# Designing a minibinder against a Rathayibacter TetR-like protein

The target is a TetR-like C-terminal domain-containing protein from Rathayibacter.

Target sequence: MRTFGHERPAAFLLVMAPAPRTPLAAQEYRDAASERLLEITARLTGEEHALDAARTLTAWATGFIGMEINGAFTLGGDVDSAWRFGVSRVVEALRSA

Starting binder: SELERLFERIREFLRDNSVEDLRDDAAELWEDFLDDLAEAIGDDELRGKSSPPLRAALRAIEEEARKSGSDEETAAKIISAFRL

Predicted structure:
């Protein structure tokens, strides 16, 4: 995901941008698109919170990568280290949900 | 409005790319995300790049939306598949 965002920033920002009132695809297609994501997050948190975890991870990753692509991290330092730290902390926090 | 801004960005993308390019990029982006997530969780059984149901759904969205005759609407519906 992060590498793709740097290689194809326009596609990344377009797909992941918030769009609250866009024309929606039929529910069956949206369910098919999310199926594997929910399978993965159910392995992390169990079935009850699988969607909560999917939303948390997607929102965090999108926000981080979107800020990185748009040059929002201006305080110097190693942004790749911040990414690795954040991934580790968010995944570990969700594992006990 | 946010909807108008979304369509402005869609039109910008479509100046240099096709709707098919967006479909393929969206599928690759999402499959990379799933693989990264499976790796971060440490679950080898879930590792894999391909998601045939995702790619089939995106093609079906594309085919249905083209009956309306708008590439912009097709792109918007493809993007909507990734909203949770």
């Amino acid at each position: 995901m992060r590498t793709f965002g740097h290689e194809r920033p326009a596609a990344f920002l377009l797909v992941m941008a918030p769009a609250p009132r866009t024309p929606l695809a039929a529910q069956e297609y949206r369910d098919a698109a999310s199926e594997r994501l929910l399978e993965i997050t159910a392995r992390l948190t169990g079935e009850e919170h699988a969607l909560d975890a999917a939303r948390t991870l997607t929102a965090w990753a999108t926000g981080f990568i979107g800020m990185e692509i748009n040059g929002a991290f201006t305080l110097g330092g190693d942004v790749d280290s911040a990414w690795r730290f954040g991934v580790s902390r968010v995944v570990e926090a969700l594992r006990s949900a | 409005s946010e909807l108008e801004r979304l369509f402005e960005r869609i039109r910008e993308f479509l100046r240099d790319n096709s709707v098919e390019d967006l479909r393929d990029d969206a599928a690759e982006l999402w499959e990379d995300f799933l693989d990264d997530l499976a790796e971060a969780i440490g679950d080898d059984e879930l590792r894999g790049k391909s998601s045939p149901p995702l790619r089939a759904a995106l093609r079906a969205i594309e085919e249905e939306a083209r009956k309306s005759g708008s590439d912009e609407e097709t792109a918007a519906k493809i993007i909507s598949a990734f909203r949770l």

All structures here are computed, and each effect on binding comes from a calculated interface score rather than an experiment.

## F33→K and S50→N

Binder F33, in helix 2, rests against target M1, L37 and T58, while loop residue S50 has no steady partner. What happens with lysine at 33 and asparagine at 50?

Prediction: The pair is harmless by the score, and the starting design remains the current lead. K33 keeps those contacts and adds a hydrogen bond to T58, its long stem perhaps standing in for the ring. N50 finds no steady partner either.

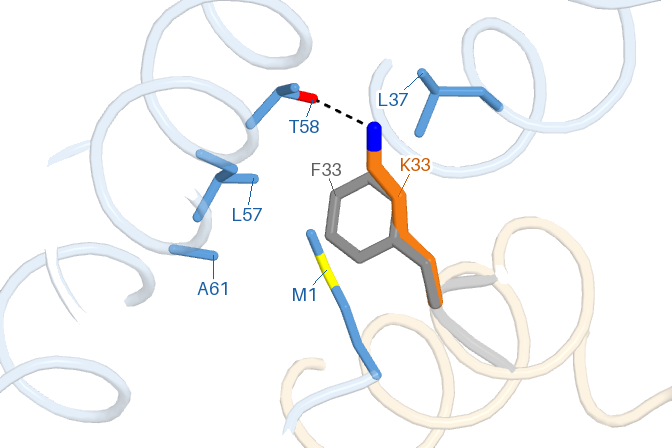
F33→K beside target M1, L37 and T58, with the old side chain gray, the new one orange and target residues blue. The close-ups each come from a single predicted structure, whose polar contacts are dashed; the text goes by what most predictions agree on, which may be fewer bonds.

## L54→F and I61→R

In binder helix 3, L54 touches target A33, and I61 touches target A25 and Y29. How do a ring and a positive charge fare here?

Prediction: The variant is inferior by the score and is dropped. F54 adds target A32, but R61 loses A25, and the salt bridge from binder E28 to target R8 disappears. The larger side chains may shift the fit, though neither can be singled out.

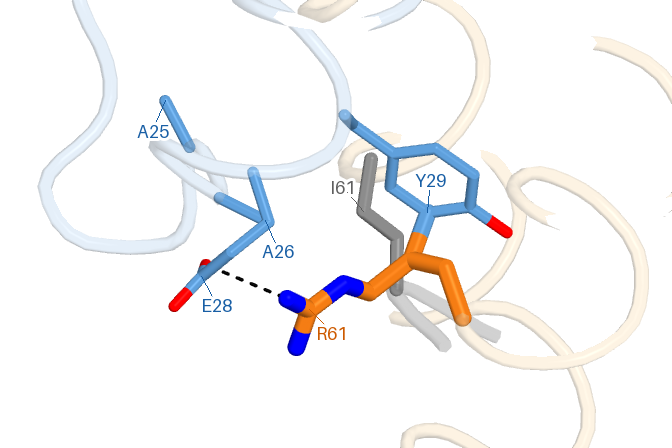
I61→R near target A25 and Y29.

## F33→Y and L46→M

Binder F33 lies against target M1, L37 and T58. Loop residue L46 contacts target E39, I40 and R43, and its backbone hydrogen-bonds to R36. What do tyrosine and methionine change?

Prediction: The calculation favors the pair, which becomes the current lead. Y33 keeps the ring's packing and hydrogen-bonds to both the side chain and backbone of T58. M46 lies along R36, I40 and R43. Packing combined with polar anchoring is a plausible explanation, but the mutations share the credit.

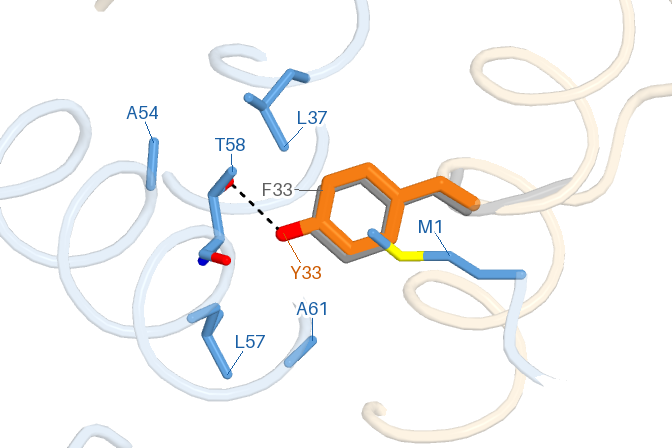
F33→Y among target M1, L37 and T58.

## I61→N

Binder I61 sits against target A25 and Y29. Does a small polar residue do the same job?

Prediction: The mutation is harmless by the score, and the current lead stands. N61 keeps Y29 and gives up A25, suggesting that the A25 contact is dispensable.

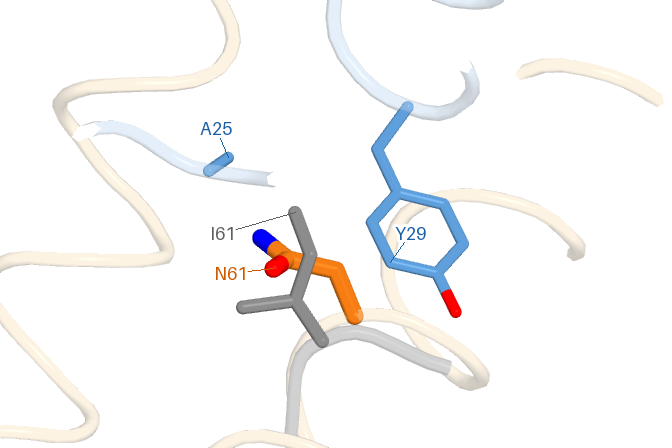
I61→N beside target A25 and Y29.

## D32→I and M46→V

Binder D32, in helix 2, only grazes target M1 and F4, while M46 spans target R36, I40 and R43. What comes of branched hydrophobic residues at both?

Prediction: There is neither gain nor loss, so the variant is set aside. I32 packs against M1, while binder L29 loses that contact. The shorter V46 keeps I40 and a backbone hydrogen bond to R36. The changes may offset one another.

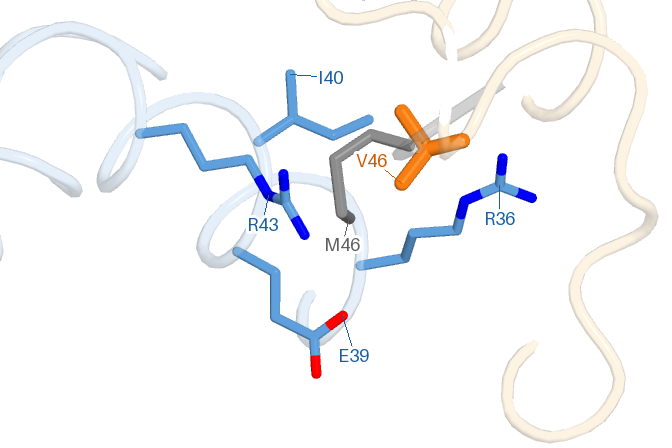
M46→V near target R36, I40 and R43.

## R9→N and D43→Q

Binder R9, in helix 1, hydrogen-bonds to the backbone of target L13, and loop residue D43 forms a salt bridge with target R43. What if both charges go?

Prediction: The score is about level, and the current lead stays. N9 merely brushes target L14, while Q43 hydrogen-bonds to R43. A neutral polar partner seems adequate for that arginine.

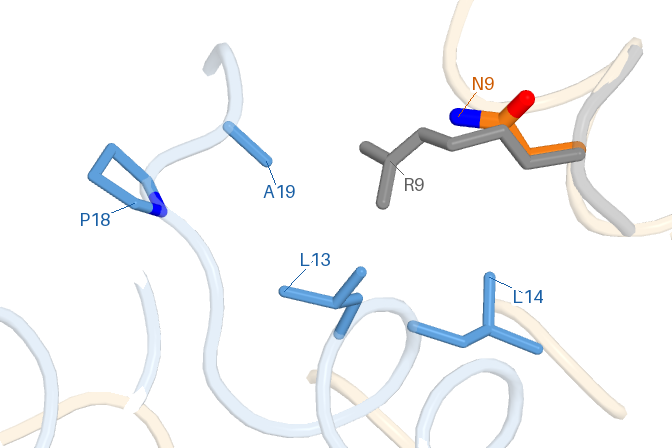
R9→N near target L13 and L14.

## L6→M and I41→L

Binder L6, in helix 1, touches target P20, and I41, in helix 2, meets target I40 and L44. Do these conservative swaps matter?

Prediction: They are harmless by the score and are not kept. M6 moves to target A19 and T22, and L41 additionally reaches target V91. Both sites appear to accept similar hydrophobic shapes.

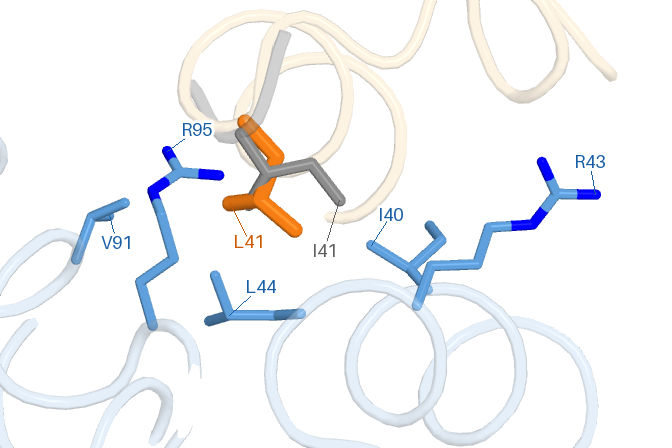
I41→L among target I40, L44 and V91.

## D25→L and L34→E

In binder helix 2, D25 contacts target F4, R8 and A11, forming a salt bridge with R8. L34 lies on target R36, L37 and I40. What follows from moving the negative charge from 25 to 34?

Prediction: This is a predicted gain and the new current lead. L25 gives up the salt bridge but packs against F4 and R8. E34 retains leucine's contacts and pairs with R36, as does binder D35. Leucine plausibly suits the aromatic F4, and glutamate the arginine, but their effects are not separated.

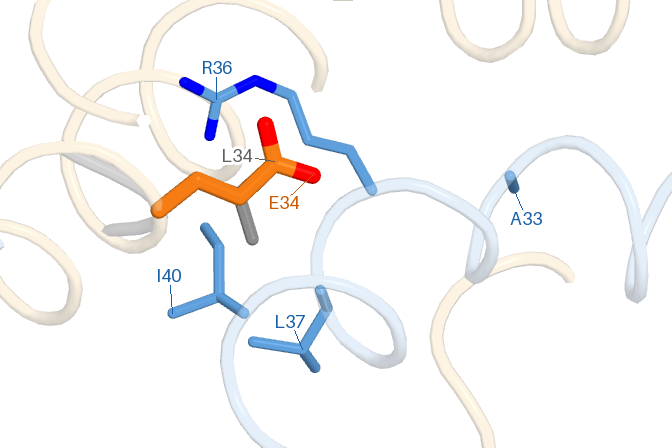
L34→E beside target R36, L37 and I40.

## L3→W and R9→Q

In binder helix 1, L3 skims target R21 and T22, and R9 hydrogen-bonds to the backbone of target L13. How do tryptophan and glutamine compare?

Prediction: The calculation disfavors the variant, which is dropped. W3 packs along target R21, T22 and P23 and hydrogen-bonds to the R21 backbone. Q9 loses the L13 bond, but so did the tolerated N9, so the contacts leave this loss unexplained.

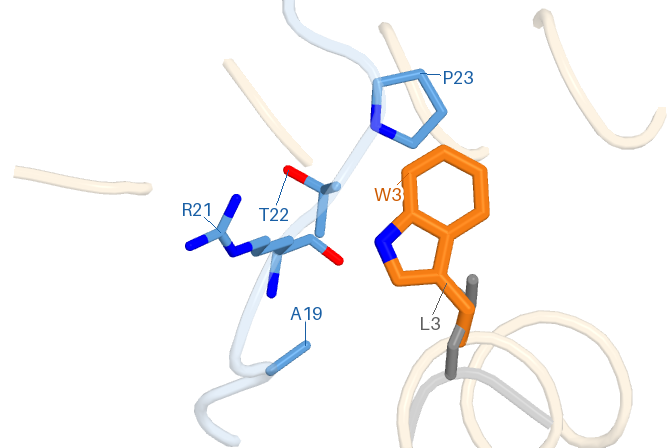
L3→W beside target R21, T22 and P23.

## L22→F

Binder L22, in helix 2, has only glancing contact with target L14 and V15. What does a larger ring do?

Prediction: The score hardly moves, and the current lead holds. F22 packs against both, but binder A26 loses V15, so packing may simply be redistributed.

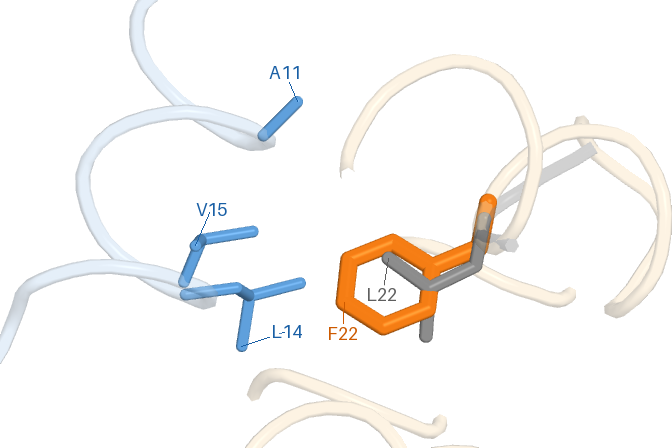
L22→F near target L14 and V15.

## S70→D and K77→A

Binder loop residue S70 has no steady target contact, while K77, in helix 4, lies against target P23 and L24. What is the effect of adding an acid and trimming the lysine?

Prediction: The result is a large predicted loss, and the variant is discarded. No reliable complex emerges, so its contacts are unknown. Lost packing against the target loop could contribute, but so could D70.

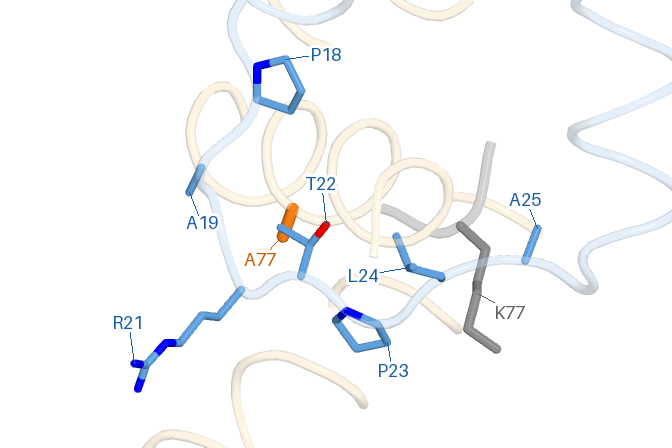
K77→A near target P23 and L24, overlaid on the earlier design's pose.

## W30→G

Binder W30, in helix 2, rests on target M16 and L37. What happens without its side chain?

Prediction: The mutation is predicted to be very harmful and is rejected. The binder can no longer be placed with confidence. Glycine probably leaves a hydrophobic gap and may also loosen the helix.

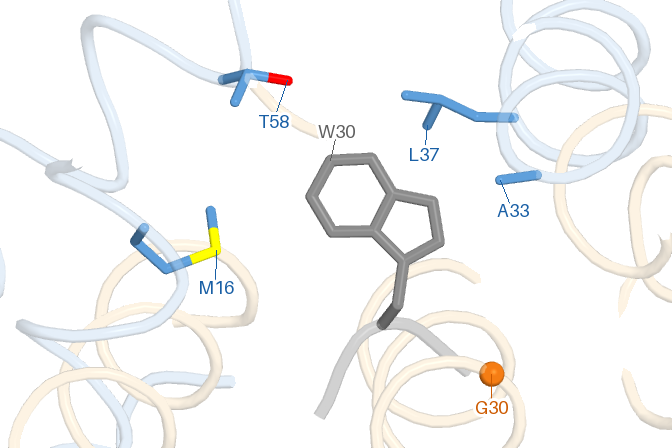
W30→G near target M16 and L37, overlaid on the earlier design's pose.

## K49→E and A76→R

Binder loop residue K49 brushes target R36, and A76, in helix 4, has no steady target partner. How does the design respond to a charge reversal and a new arginine?

Prediction: The variant is far inferior by the score and is dropped, with no trustworthy pose to inspect. An acid near R36 looks sensible, and arginine might crowd position 76, but the cause remains unresolved.

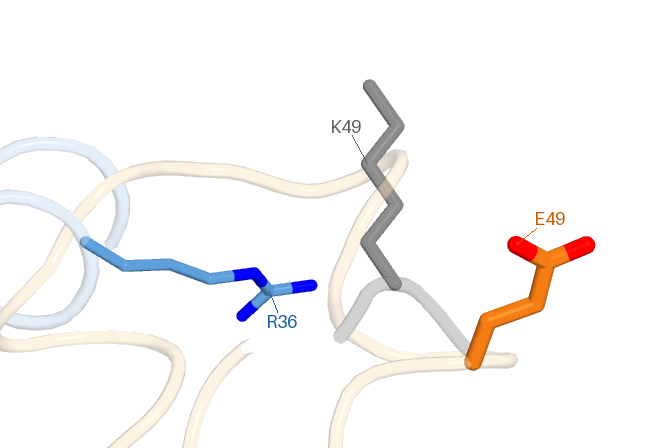
K49→E near target R36, overlaid on the earlier design's pose.

## E34→I

Binder E34 packs against target R36, L37 and I40 and forms a salt bridge with R36. How much does its charge matter?

Prediction: Isoleucine is predicted to be harmless, and the current lead keeps E34. I34 preserves the packing, while the salt bridges from binder positions 34 and 35 vanish. The charge appears optional, hinting that D25→L mattered in the earlier gain.

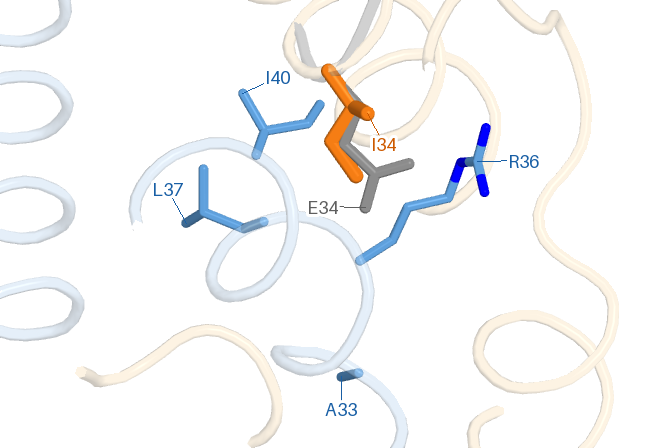
E34→I beside target R36, L37 and I40.

## L22→M and R83→I

Binder L22 grazes target L14 and V15. Near the binder's end, R83 hydrogen-bonds to target T22 and the P20 backbone and touches L24. What if both positions take new hydrophobic residues?

Prediction: The calculation is indifferent, and neither mutation is kept. M22 packs against L14 and I83 against T22. The arginine's hydrogen bonds seem replaceable, at least in this pairing.

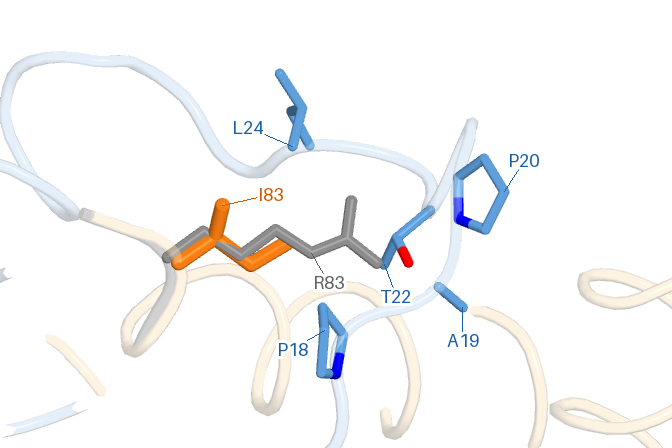
R83→I near target P20, T22 and L24.

## I41→F and A81→E

Binder I41 meets target I40 and L44, while A81, in helix 4, lightly touches target R30, A33 and S34. How do larger side chains fare?

Prediction: The pair is strongly disfavored by the calculation and is discarded. The model finds no dependable arrangement. The ring may be too bulky where leucine fitted, or glutamate may bring charge into a tight space.

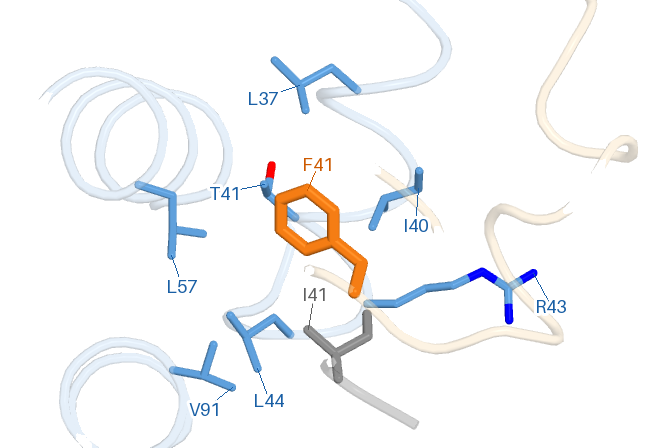
I41→F near target I40 and L44, overlaid on the earlier design's pose.

## E34→D and I61→F

Binder E34 contacts target R36, L37 and I40, and I61 contacts target A25 and Y29. What about a shorter acid and an aromatic ring?

Prediction: A large predicted loss leaves the current lead in place. D34 loses I40 and the R36 salt bridge, and binder W30 loses L37. F61 keeps its partners, but binder A57 loses Y29. Since I34 managed without the bridge, poorer packing is the likelier cause, from either mutation.

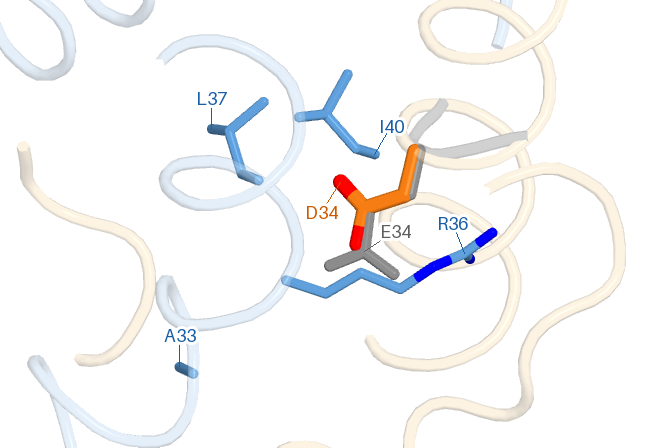
E34→D beside target R36, L37 and I40.

## S51→D

Binder loop residue S51 just reaches target R36. What does aspartate do there?

Prediction: The mutation is predicted to be helpful and gives the new current lead. D51 packs against R36, while binder D35 loses its salt bridge to that residue. Negative charge near the arginine may explain the gain, although D51 forms no salt bridge itself.

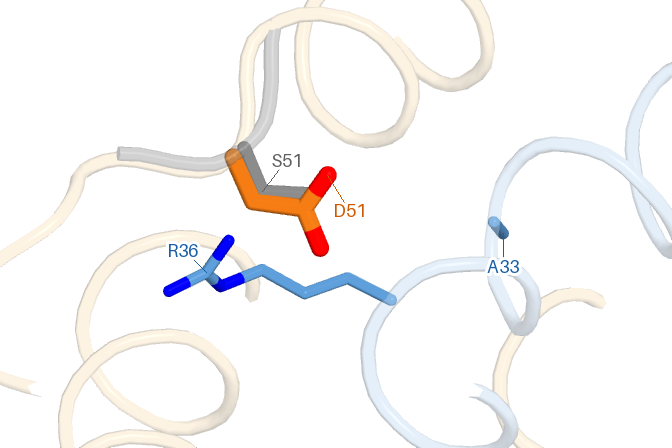
S51→D beside target R36.

## Y33→R

Binder Y33 packs against target M1, L37 and T58 and hydrogen-bonds to the side chain and backbone of T58. Can arginine fill that role?

Prediction: The variant is inferior by the score, so Y33 stays. R33 still hydrogen-bonds to the T58 side chain but loses the backbone bond and the packing there. Lysine kept that packing and was tolerated in place of phenylalanine, so fit probably matters more than charge.

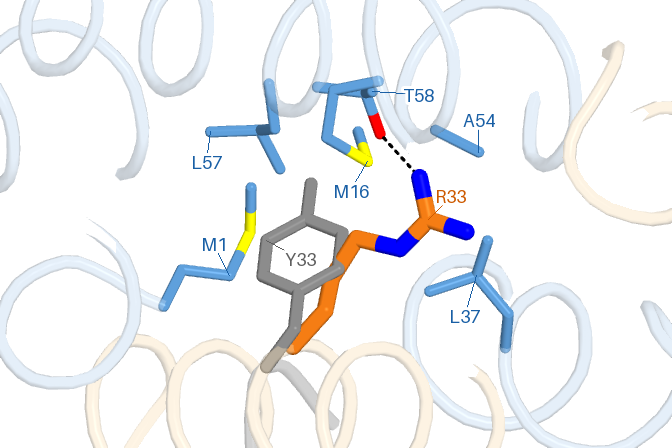
Y33→R among target M1, L37 and T58.

## The final design

The best design carries D25→L, F33→Y, L34→E, L46→M and S51→D. It is far superior to the start by the score, with a confidently predicted interface.

Final binder: SELERLFERIREFLRDNSVEDLRDLAAELWEDYEDDLAEAIGDDEMRGKSDPPLRAALRAIEEEARKSGSDEETAAKIISAFRL

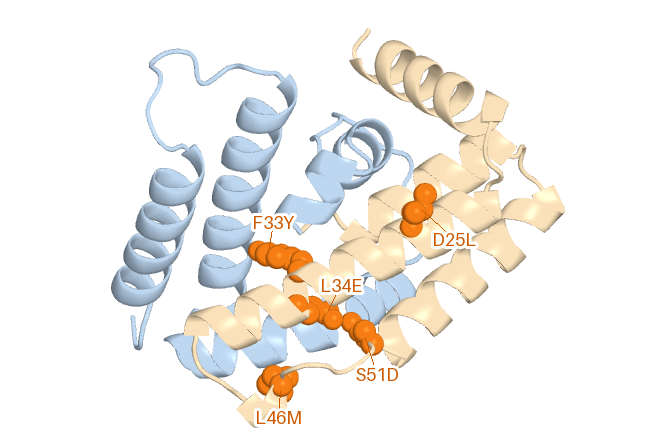
The final complex, with the target pale blue, the binder pale orange and side chains that differ from the start as orange spheres.

## What this target wants from a binder

The predictions favor a hydrophobic core on binder helix 2: leucine at 25 against target F4, tryptophan at 30 on target M16 and L37, and tyrosine at 33 packing against and hydrogen-bonding to target T58. Binder L29 and L84 also pack extensively, though neither is varied.

Position 34 appears to need enough reach to touch target I40, whether as glutamate or isoleucine. Positions 41 and 46 accept aliphatic side chains or, at 46, methionine. Beside target R36, the calculation favors aspartate at binder position 51, while target R43 accepts an acid or an amide at binder position 43.

The predictions argue most clearly against glycine at 30 and arginine at 33. Bulky residues at 61, aspartate at 34, phenylalanine at 41 and substitutions at 76, 77 and 81 in helix 4 also warrant caution, although each loses only alongside another mutation. Extra contacts alone do not ensure a predicted gain.